A binder for this site on the DUF4254 domain-containing protein from Nocardia has to contend with mixed chemistry. The target's helices expose a tryptophan and several leucines among arginines, histidines and carboxylates, so covering the greasy side chains means living next to the charged ones. The design in hand was a 72-residue minibinder.

Target sequence: MRVTLPSRDRLLEACTGSTPITHPVLRAARDLAHLHRQRREATTEIHEIDCARADLIHTIDCWVAANMPQPFGAAYMNSESVGMIIDRIAQYCIEAHTTLTESTTEPDRHFLWQRLAELTLAYTDLAIELTAGLRKLPSCTYRHPTTSGRAP

Starting binder: EDEDEDEDEDGYSARQRKILKKAARKAGIDPNQSAKELLKALIEYLKEHPDSPEGTIYVMVKIIDVLAEAAN

The predicted pose of the binder on its target:
């Protein structure tokens, strides 16, 4: 039995809920959402948060490479990886959720919720195309170089 | 029928209104309101339930469904 990418609904649940999660991509999405919440409140440690996000993005992309079909040779190349898209979904989830607890104008709230919705639609389309072998992804080979990983 | 072409004066289709009415019933909100009023009421429902029981996640997903359909 094949393992599949999580649905949009499951991603949204993972980013906003507290239910135990067994799917590796959903666990990474939950952890990304926690990191984005921390990032909004942080006055220090931004670099550590961003490094942790990069690790989670890489984890998602490795899972996709291992579990999704190889694309056909004529498949269209996507500009972003699945991990990058899920990271943005997690970010937009936290931003949309923040409009529920902070003073936010109606147009600003509508904009933030709408862009989350548009991104989840794009994710759904990508997941369908990946499952069918119709989409190529950017390389999963990004590693953690030593160029700037230890600010004071 | 003409769900996507029968927009109300605020730009919501009959299909979008149907989704919002269903979410409103789940949240215990009067479904006999305009789509704009339903969206506002559903947002207020979410503000009152910040610790996200199952019904709150359902409402959030349905708001997102409506907004995704408006995107194109």
């Amino acid at each position: 039995m094949r393992v599949t990418l999580p649905s949009r609904d499951r991603l949204l649940e993972a980013c906003t809920g507290s239910t135990p999660i067994t799917h590796p991509v959903l666990r990474a999405a939950r952890d990304l959402a926690h990191l984005h919440r921390q990032r909004r409140e942080a006055t220090t440690e931004i670099h550590e948060i961003d490094c942790a996000r990069a690790d989670l993005i890489h984890t998602i992309d490795c899972w996709v490479a291992a579990n999704m079909p190889q694309p056909f040779g004529a498949a269209y190349m996507n500009s972003e990886s699945v991990g990058m898209i899920i990271d943005r979904i997690a970010q937009y989830c936290i931003e949309a959720h923040t409009t529920l607890t902070e003073s936010t104008t109606e147009p600003d709230r509508h904009f933030l919720w709408q862009r989350l919705a548009e991104l989840t639609l794009a994710y759904t389309d990508l997941a369908i195309e990946l499952t069918a072998g119709l989409r190529k992804l950017p390389s999963c080979t990004y590693r953690h170089p030593t160029t700037s990983g230890r600010a004071p | 029928e003409d769900e996507d072409e029968d927009e109300d004066e605020d730009g919501y289709s009959a299909r979008q209104r149907k989704i919002l009415k269903k979410a409103a019933r789940k949240a215990g909100i009067d479904p006999n309101q305009s789509a704009k009023e339903l969206l506002k009421a559903l947002i207020e429902y979410l503000k009152e339930h910040p610790d996200s029981p199952e019904g709150t996640i359902y409402v959030m997903v349905k708001i997102i469904d409506v907004l995704a359909e408006a995107a194109n």

Nothing here was measured: every complex was a predicted structure, and effects on binding were computed from its interface. Each trial was compared with the template, the best design up to that point.

At the start, binder helix 2 laid I43, L46 and K47 across the target's L100, R109 and W113. From helix 3, M60, I63, I64 and L67 also met W113, while I57, V61 and D65 faced the target stretch from R8 to G17. The binder's A68 and A71 reached the target's A117 and E118.

Trial 1, M60L/V61M/I64S/A68I, left the binder less likely to bind, by the model. No reliable placement emerged, so there were no new contacts to inspect. Binder I64 had sat among the target's L12, W113, L116 and A117, where a small polar serine would be a poor substitute, but the other changes could also have contributed.

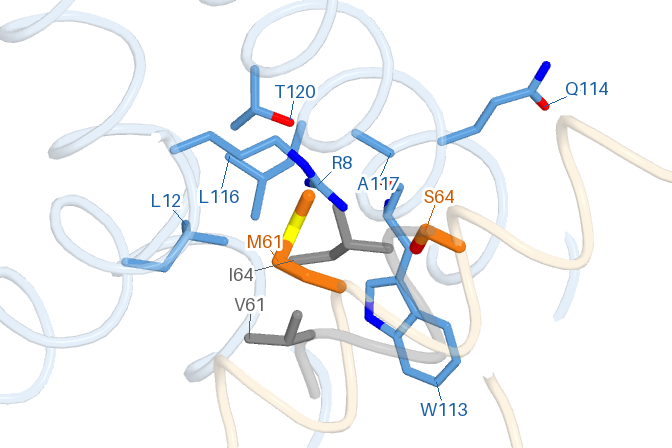
I64S and V61M near target L12, W113, L116 and A117, with old side chains in gray, new ones in orange and target residues in blue. Each close-up shows one of several predicted models, with close polar atoms joined by dashes; the text goes by what most predictions agree on, which may be fewer bonds.

With M60K alone, in trial 2, the model found binding far less likely. The methionine had rested against the target's T16 and W113, and the lysine variant could not be docked with confidence. In this template, a charge was probably hard to accommodate in place of that nonpolar contact.

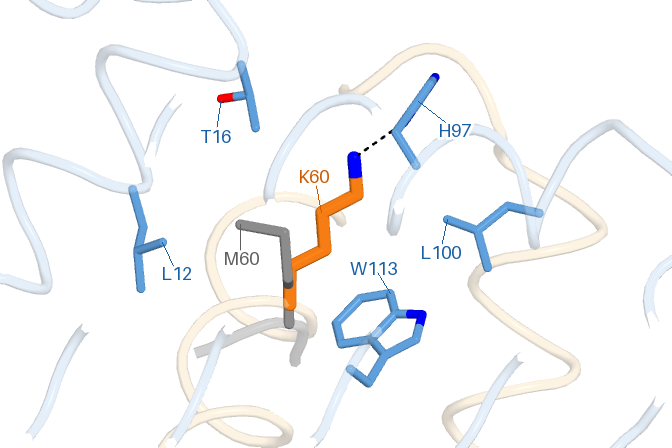
M60K with target L12, T16, H97, L100 and W113.

Trial 3 combined I57V/I63V/D65P/A70V and lowered the predicted likelihood of binding. The pose became uncertain. The changes shortened the side chains meeting target E13, G17 and W113, and removed the binder's salt bridge from D65 to target R8. Proline, lacking a backbone NH, may also have disturbed helix 3.

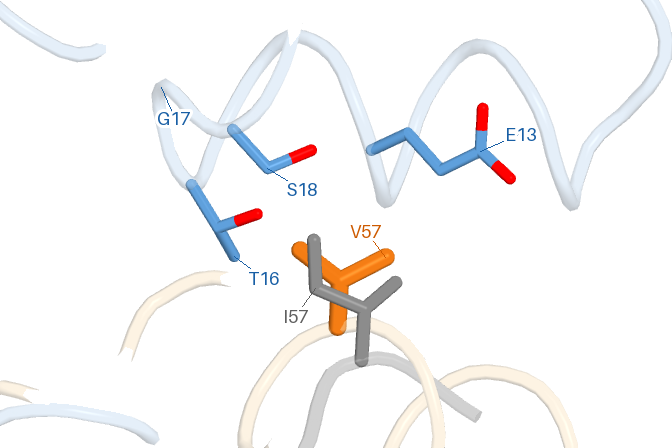
I57V beside target E13, T16, G17 and S18.

D10G, in trial 4, made the binder about as likely to bind as before, by the model. Neither residue at this loop position kept any contact with the target, and the change was not retained.

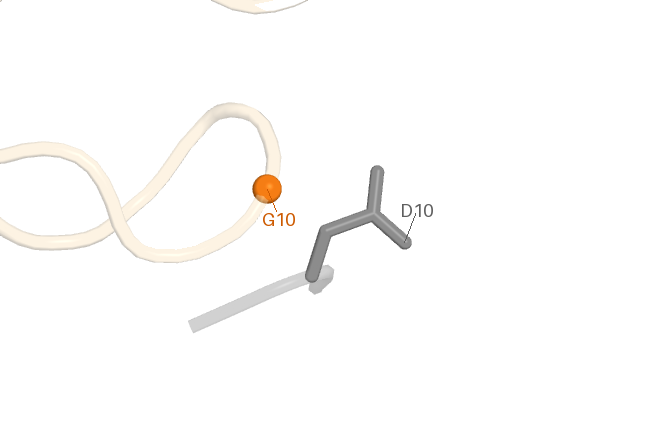
D10G, with no target residue near enough to be drawn.

Trial 5 introduced K47M/I64V/L67A/A71K, and predicted binding became far less likely. Binder I64 and L67 had both lain against target W113, so shrinking them together plausibly uncovered part of the ring. The residues facing target L100 and E118 changed too, and without a trustworthy complex the causes could not be separated.

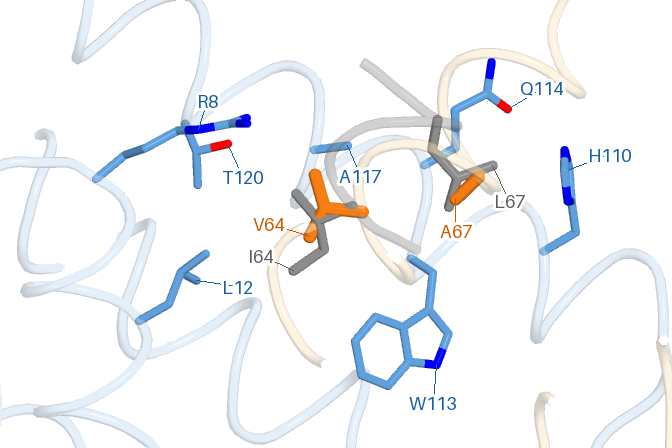
I64V and L67A near target L12, H110, W113, Q114 and A117.

L46H/K47E/A68E/A70S, trial 6, was less likely to bind, by the model, and had no well-defined pose. Binder L46 had touched the target's L100 and W113, K47 had touched L100, and A68 had touched A117. Polar or acidic groups may have suited these nonpolar partners badly, even though K47E removed a positive charge from beside target R109.

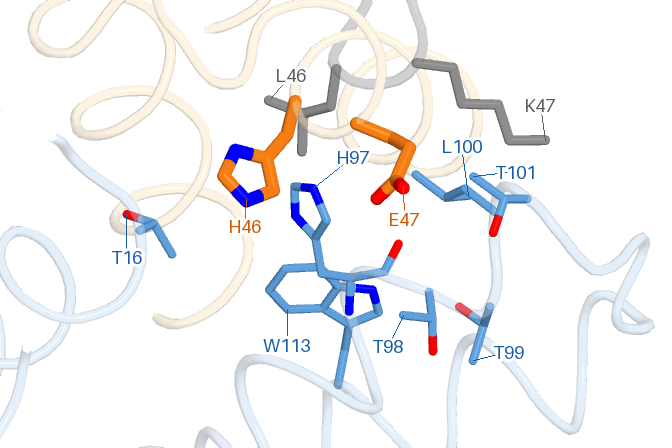
K47E and L46H near target H97, L100, T101 and W113.

In trial 7, L46Q/K47I/I64V/A70D made binding far less likely in the prediction. The model again failed to settle on a complex. Glutamine put an amide where leucine had covered target L100 and W113, and valine offered less bulk toward L12 and L116. Either could have hurt, but neither was tested alone.

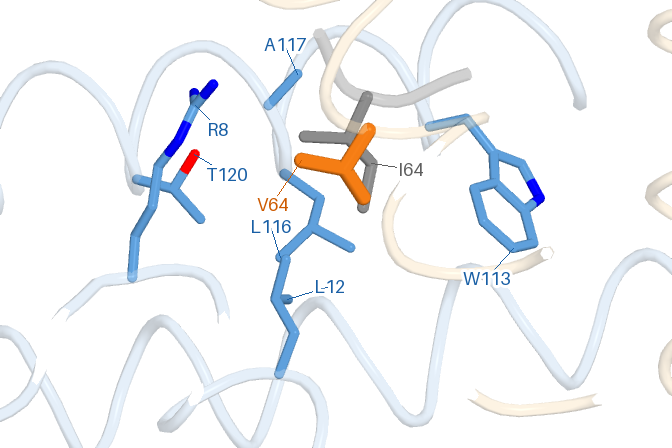
I64V among target L12, W113, L116 and A117.

Trial 8, M60I, left the modelled likelihood of binding essentially unchanged. Isoleucine kept the contact with target W113 and gave up the one with T16, which suggested that the latter mattered little. The template kept its methionine.

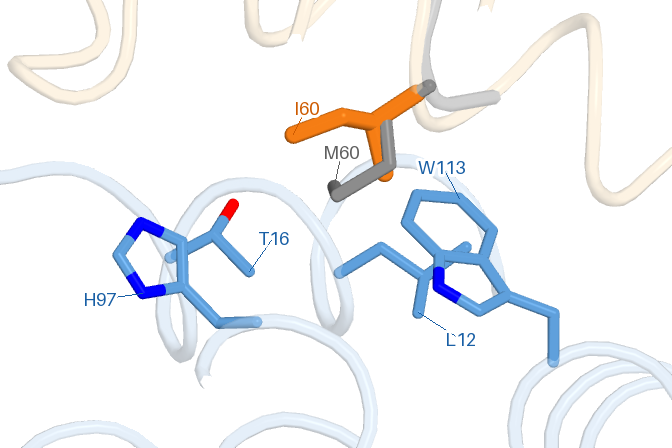
M60I with target L12, T16, H97 and W113.

For A68V, in trial 9, the model rated binding about equally likely. Valine still met target A117 and extended to L121, but binder A71 lost touch with target E118. The gain and loss may have cancelled, and alanine stayed.

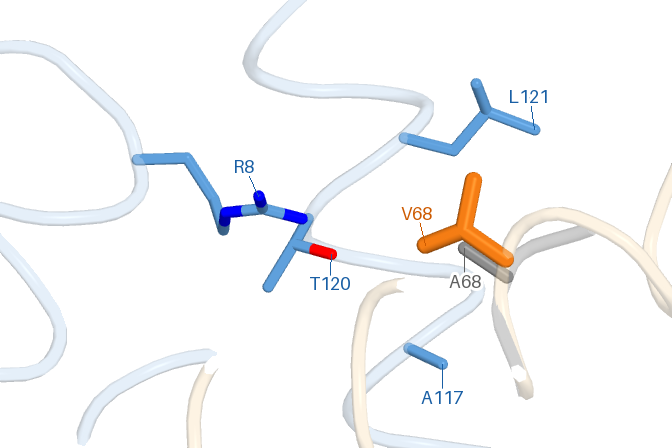
A68V beside target R8, A117, T120 and L121.

Trial 10 tested Y12R/I64M/A68V/A71I, which the model judged less likely to bind. No dependable pose was found. Since A68V had been harmless alone and binder Y12 had no regular contact with the target, suspicion fell on the flexible methionine next to target W113 or the bulkier isoleucine next to E118.

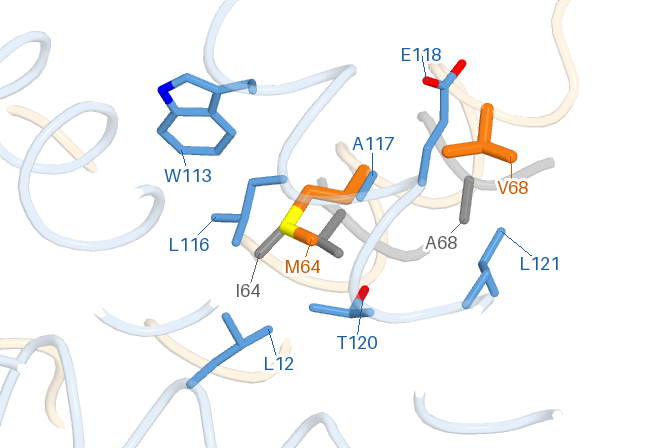
I64M and A68V near target L12, W113, L116, A117 and L121.

A68M by itself, trial 11, also made the binder less likely to bind, by the model, and left its placement unresolved. Alanine and valine had both fitted against target A117, so the longer methionine probably needed more room than was available.

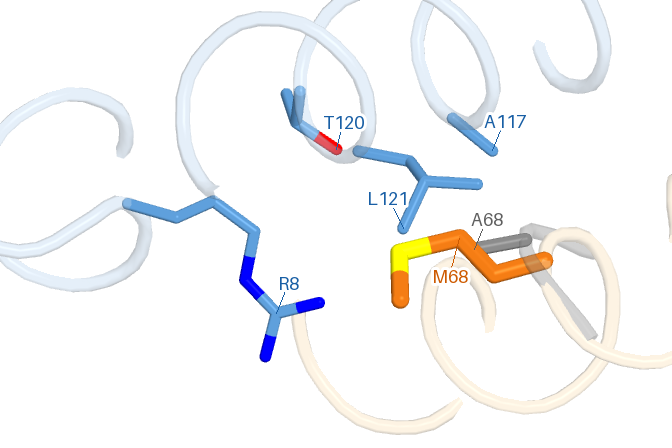
A68M beside target R8, A117, T120 and L121.

After K47Y/P50F/L67A/A68G, in trial 12, the computed prospect of binding was far lower. Aromatic rings replaced binder K47, which lay against target L100, and P50, which only grazed H97. Meanwhile, helix 3 lost side-chain bulk facing target W113 and A117. Crowding at one end and thinning at the other were both possible, as there was no credible complex to examine.

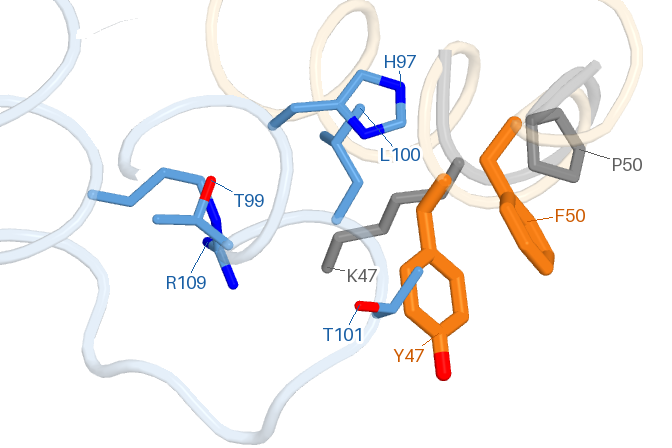
K47Y and P50F near target H97, L100, T101 and R109.

Trial 13 made the single change I64L, and the binder was far more likely to bind, by the model. Leucine had the same target partners as isoleucine: L12, W113, L116 and A117. The contacts alone therefore did not explain the gain. Leucine branches one carbon farther from the backbone and is more comfortable in a helix, so it may have fitted this hydrophobic patch more closely with less strain. I64L entered the template.

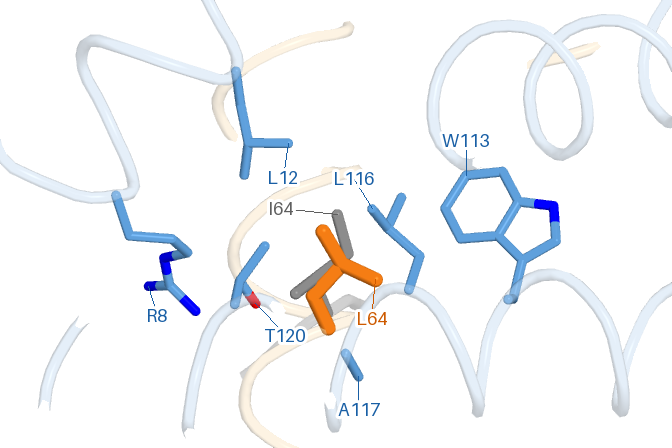
I64L among target L12, W113, L116 and A117.

On that template, K47Y in trial 14 was predicted to be far less likely to bind. The lysine had leaned on target L100 despite having the positive R109 nearby, and removing that like charge did not prevent the pose from becoming unreliable. A flexible chain can lie along a leucine while turning its charge toward water, which a broad, rigid ring may have been unable to imitate.

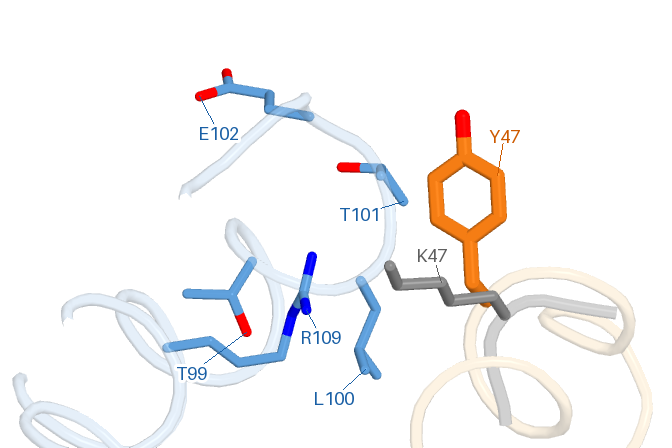
K47Y near target T99, L100, T101, E102 and R109.

I43Y, trial 15, raised the likelihood of binding, by the model. Tyrosine preserved the isoleucine's contacts with target R109 and W113 and also reached L100, while binder K47 was no longer close to R109. An aromatic face suits both arginine and tryptophan, and the eased repulsion may have helped too. The change was carried forward.

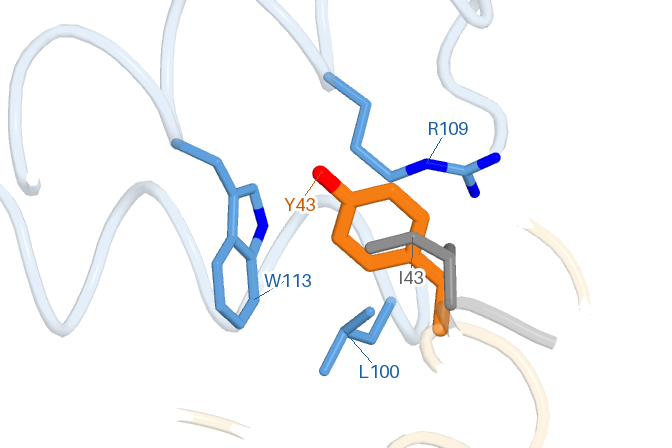
I43Y with target L100, R109 and W113.

Trial 16, I63M, made no appreciable difference to how likely the model considered binding. Methionine let go of target W113, while a backbone hydrogen bond appeared between binder L67 and target Q114. The new bond may have offset the loss, or the contact at 63 may have been a minor one. Isoleucine remained.

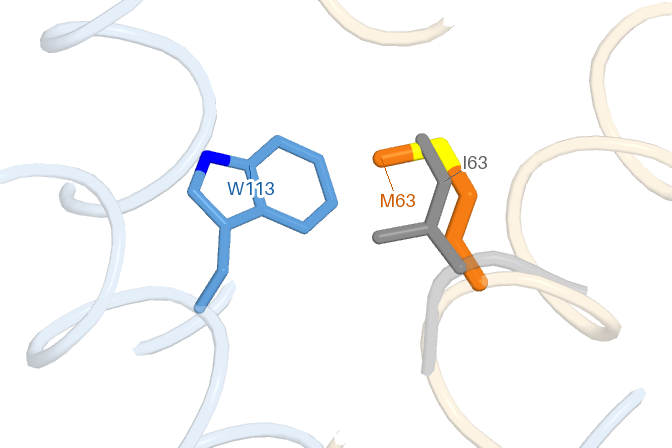
I63M beside target W113.

Trial 17 brought in P50L/G55V/M60K/V61K, and the model found the binder more likely to bind. Binder L50 now reached target L100, which the proline had not. K61 kept the valine's contact with target D9 and added a salt bridge to E13, a natural match for that acidic patch. V55 stayed clear of the target, though replacing glycine may have steadied helix 3. On the other side of the ledger, binder Y43 lost L100, and K47 was again near R109.

The binder's K60 kept only W113 of the methionine's target partners, which in this template were L12, T16 and W113. The same change had been very damaging alone in the starting design, so its effect evidently depended on its surroundings; it may have been merely tolerated here. All four changes joined the template, with none individually shown to be responsible.

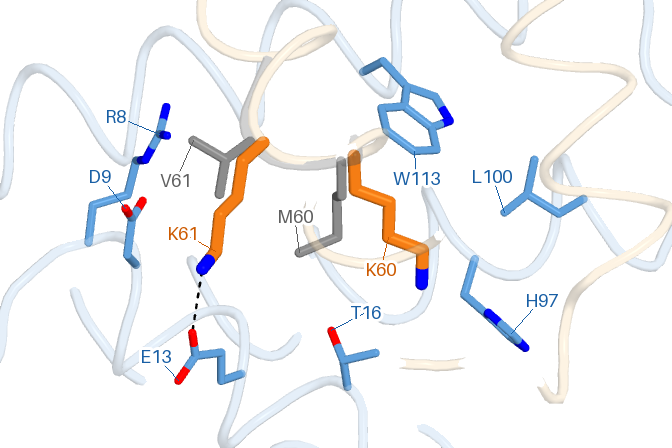
M60K and V61K near target D9, E13, T16 and W113.

With L39Y, in trial 18, binding became more likely, by the model. The leucine had made no lasting contact, whereas tyrosine had the reach and polar group to hydrogen bond with target H110. A salt bridge also formed between binder E44 and target R109. Both plausibly secured helix 2, and Y39 was kept.

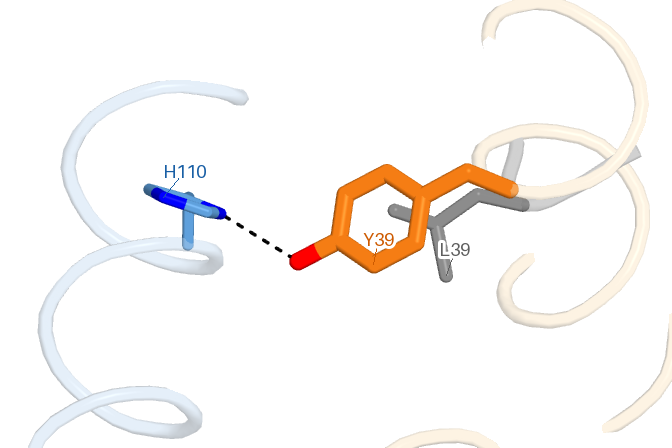
L39Y beside target H110.

Trial 19, K61I, left the binder far less likely to bind, by the model. Isoleucine could not replace the lysine's salt bridge to target E13, and the complex was no longer convincingly placed. This supported an important role for K61 in this template. Valine had served in earlier ones, so the dependence on lysine probably reflected the other changes around it.

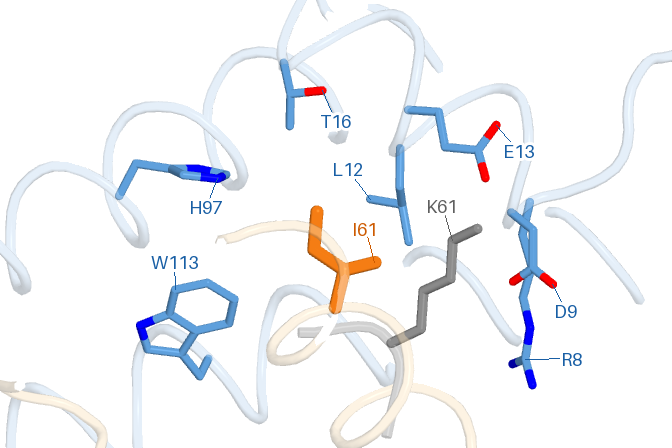
K61I near target R8, D9, L12 and E13.

The best design was the template from trial 18, carrying L39Y/I43Y/P50L/G55V/M60K/V61K/I64L. It had a confidently predicted interface and was far more likely to bind than the starting design, by the model.

Final binder: EDEDEDEDEDGYSARQRKILKKAARKAGIDPNQSAKELYKALYEYLKEHLDSPEVTIYVKKKILDVLAEAAN

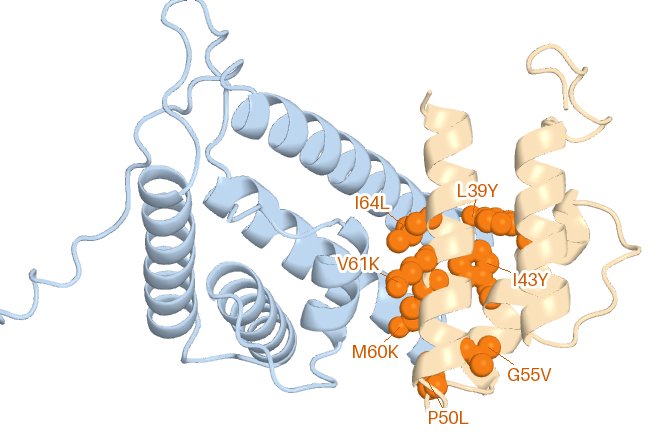
The whole final complex, with the target in pale blue, the binder in pale orange and the side chains that differ from the start as orange spheres.

For this target, the predictions favored a nonpolar center built around its W113. Binder position 64 did best as leucine, lying among target L12, W113, L116 and A117, with L46, I63 and L67 adding cover for the tryptophan. Tyrosine was favored at binder 43, against target R109 and W113, and the neighboring L100 was covered by binder L46, K47 and L50. Around this center, the best model had complementary polar pairs: binder Y39 with target H110, K40 with E106, E44 with R109, K61 with E13, and D65 with R8.

The predictions argued against tyrosine at binder 47, methionine at 68, where alanine or valine fitted, and isoleucine in place of the lysine at 61. Position 60 accepted methionine or isoleucine in the starting design, but lysine only in the company of other changes. Smaller or more polar residues at 46, 64 and 67 also looked unwise, though that evidence came entirely from combined changes.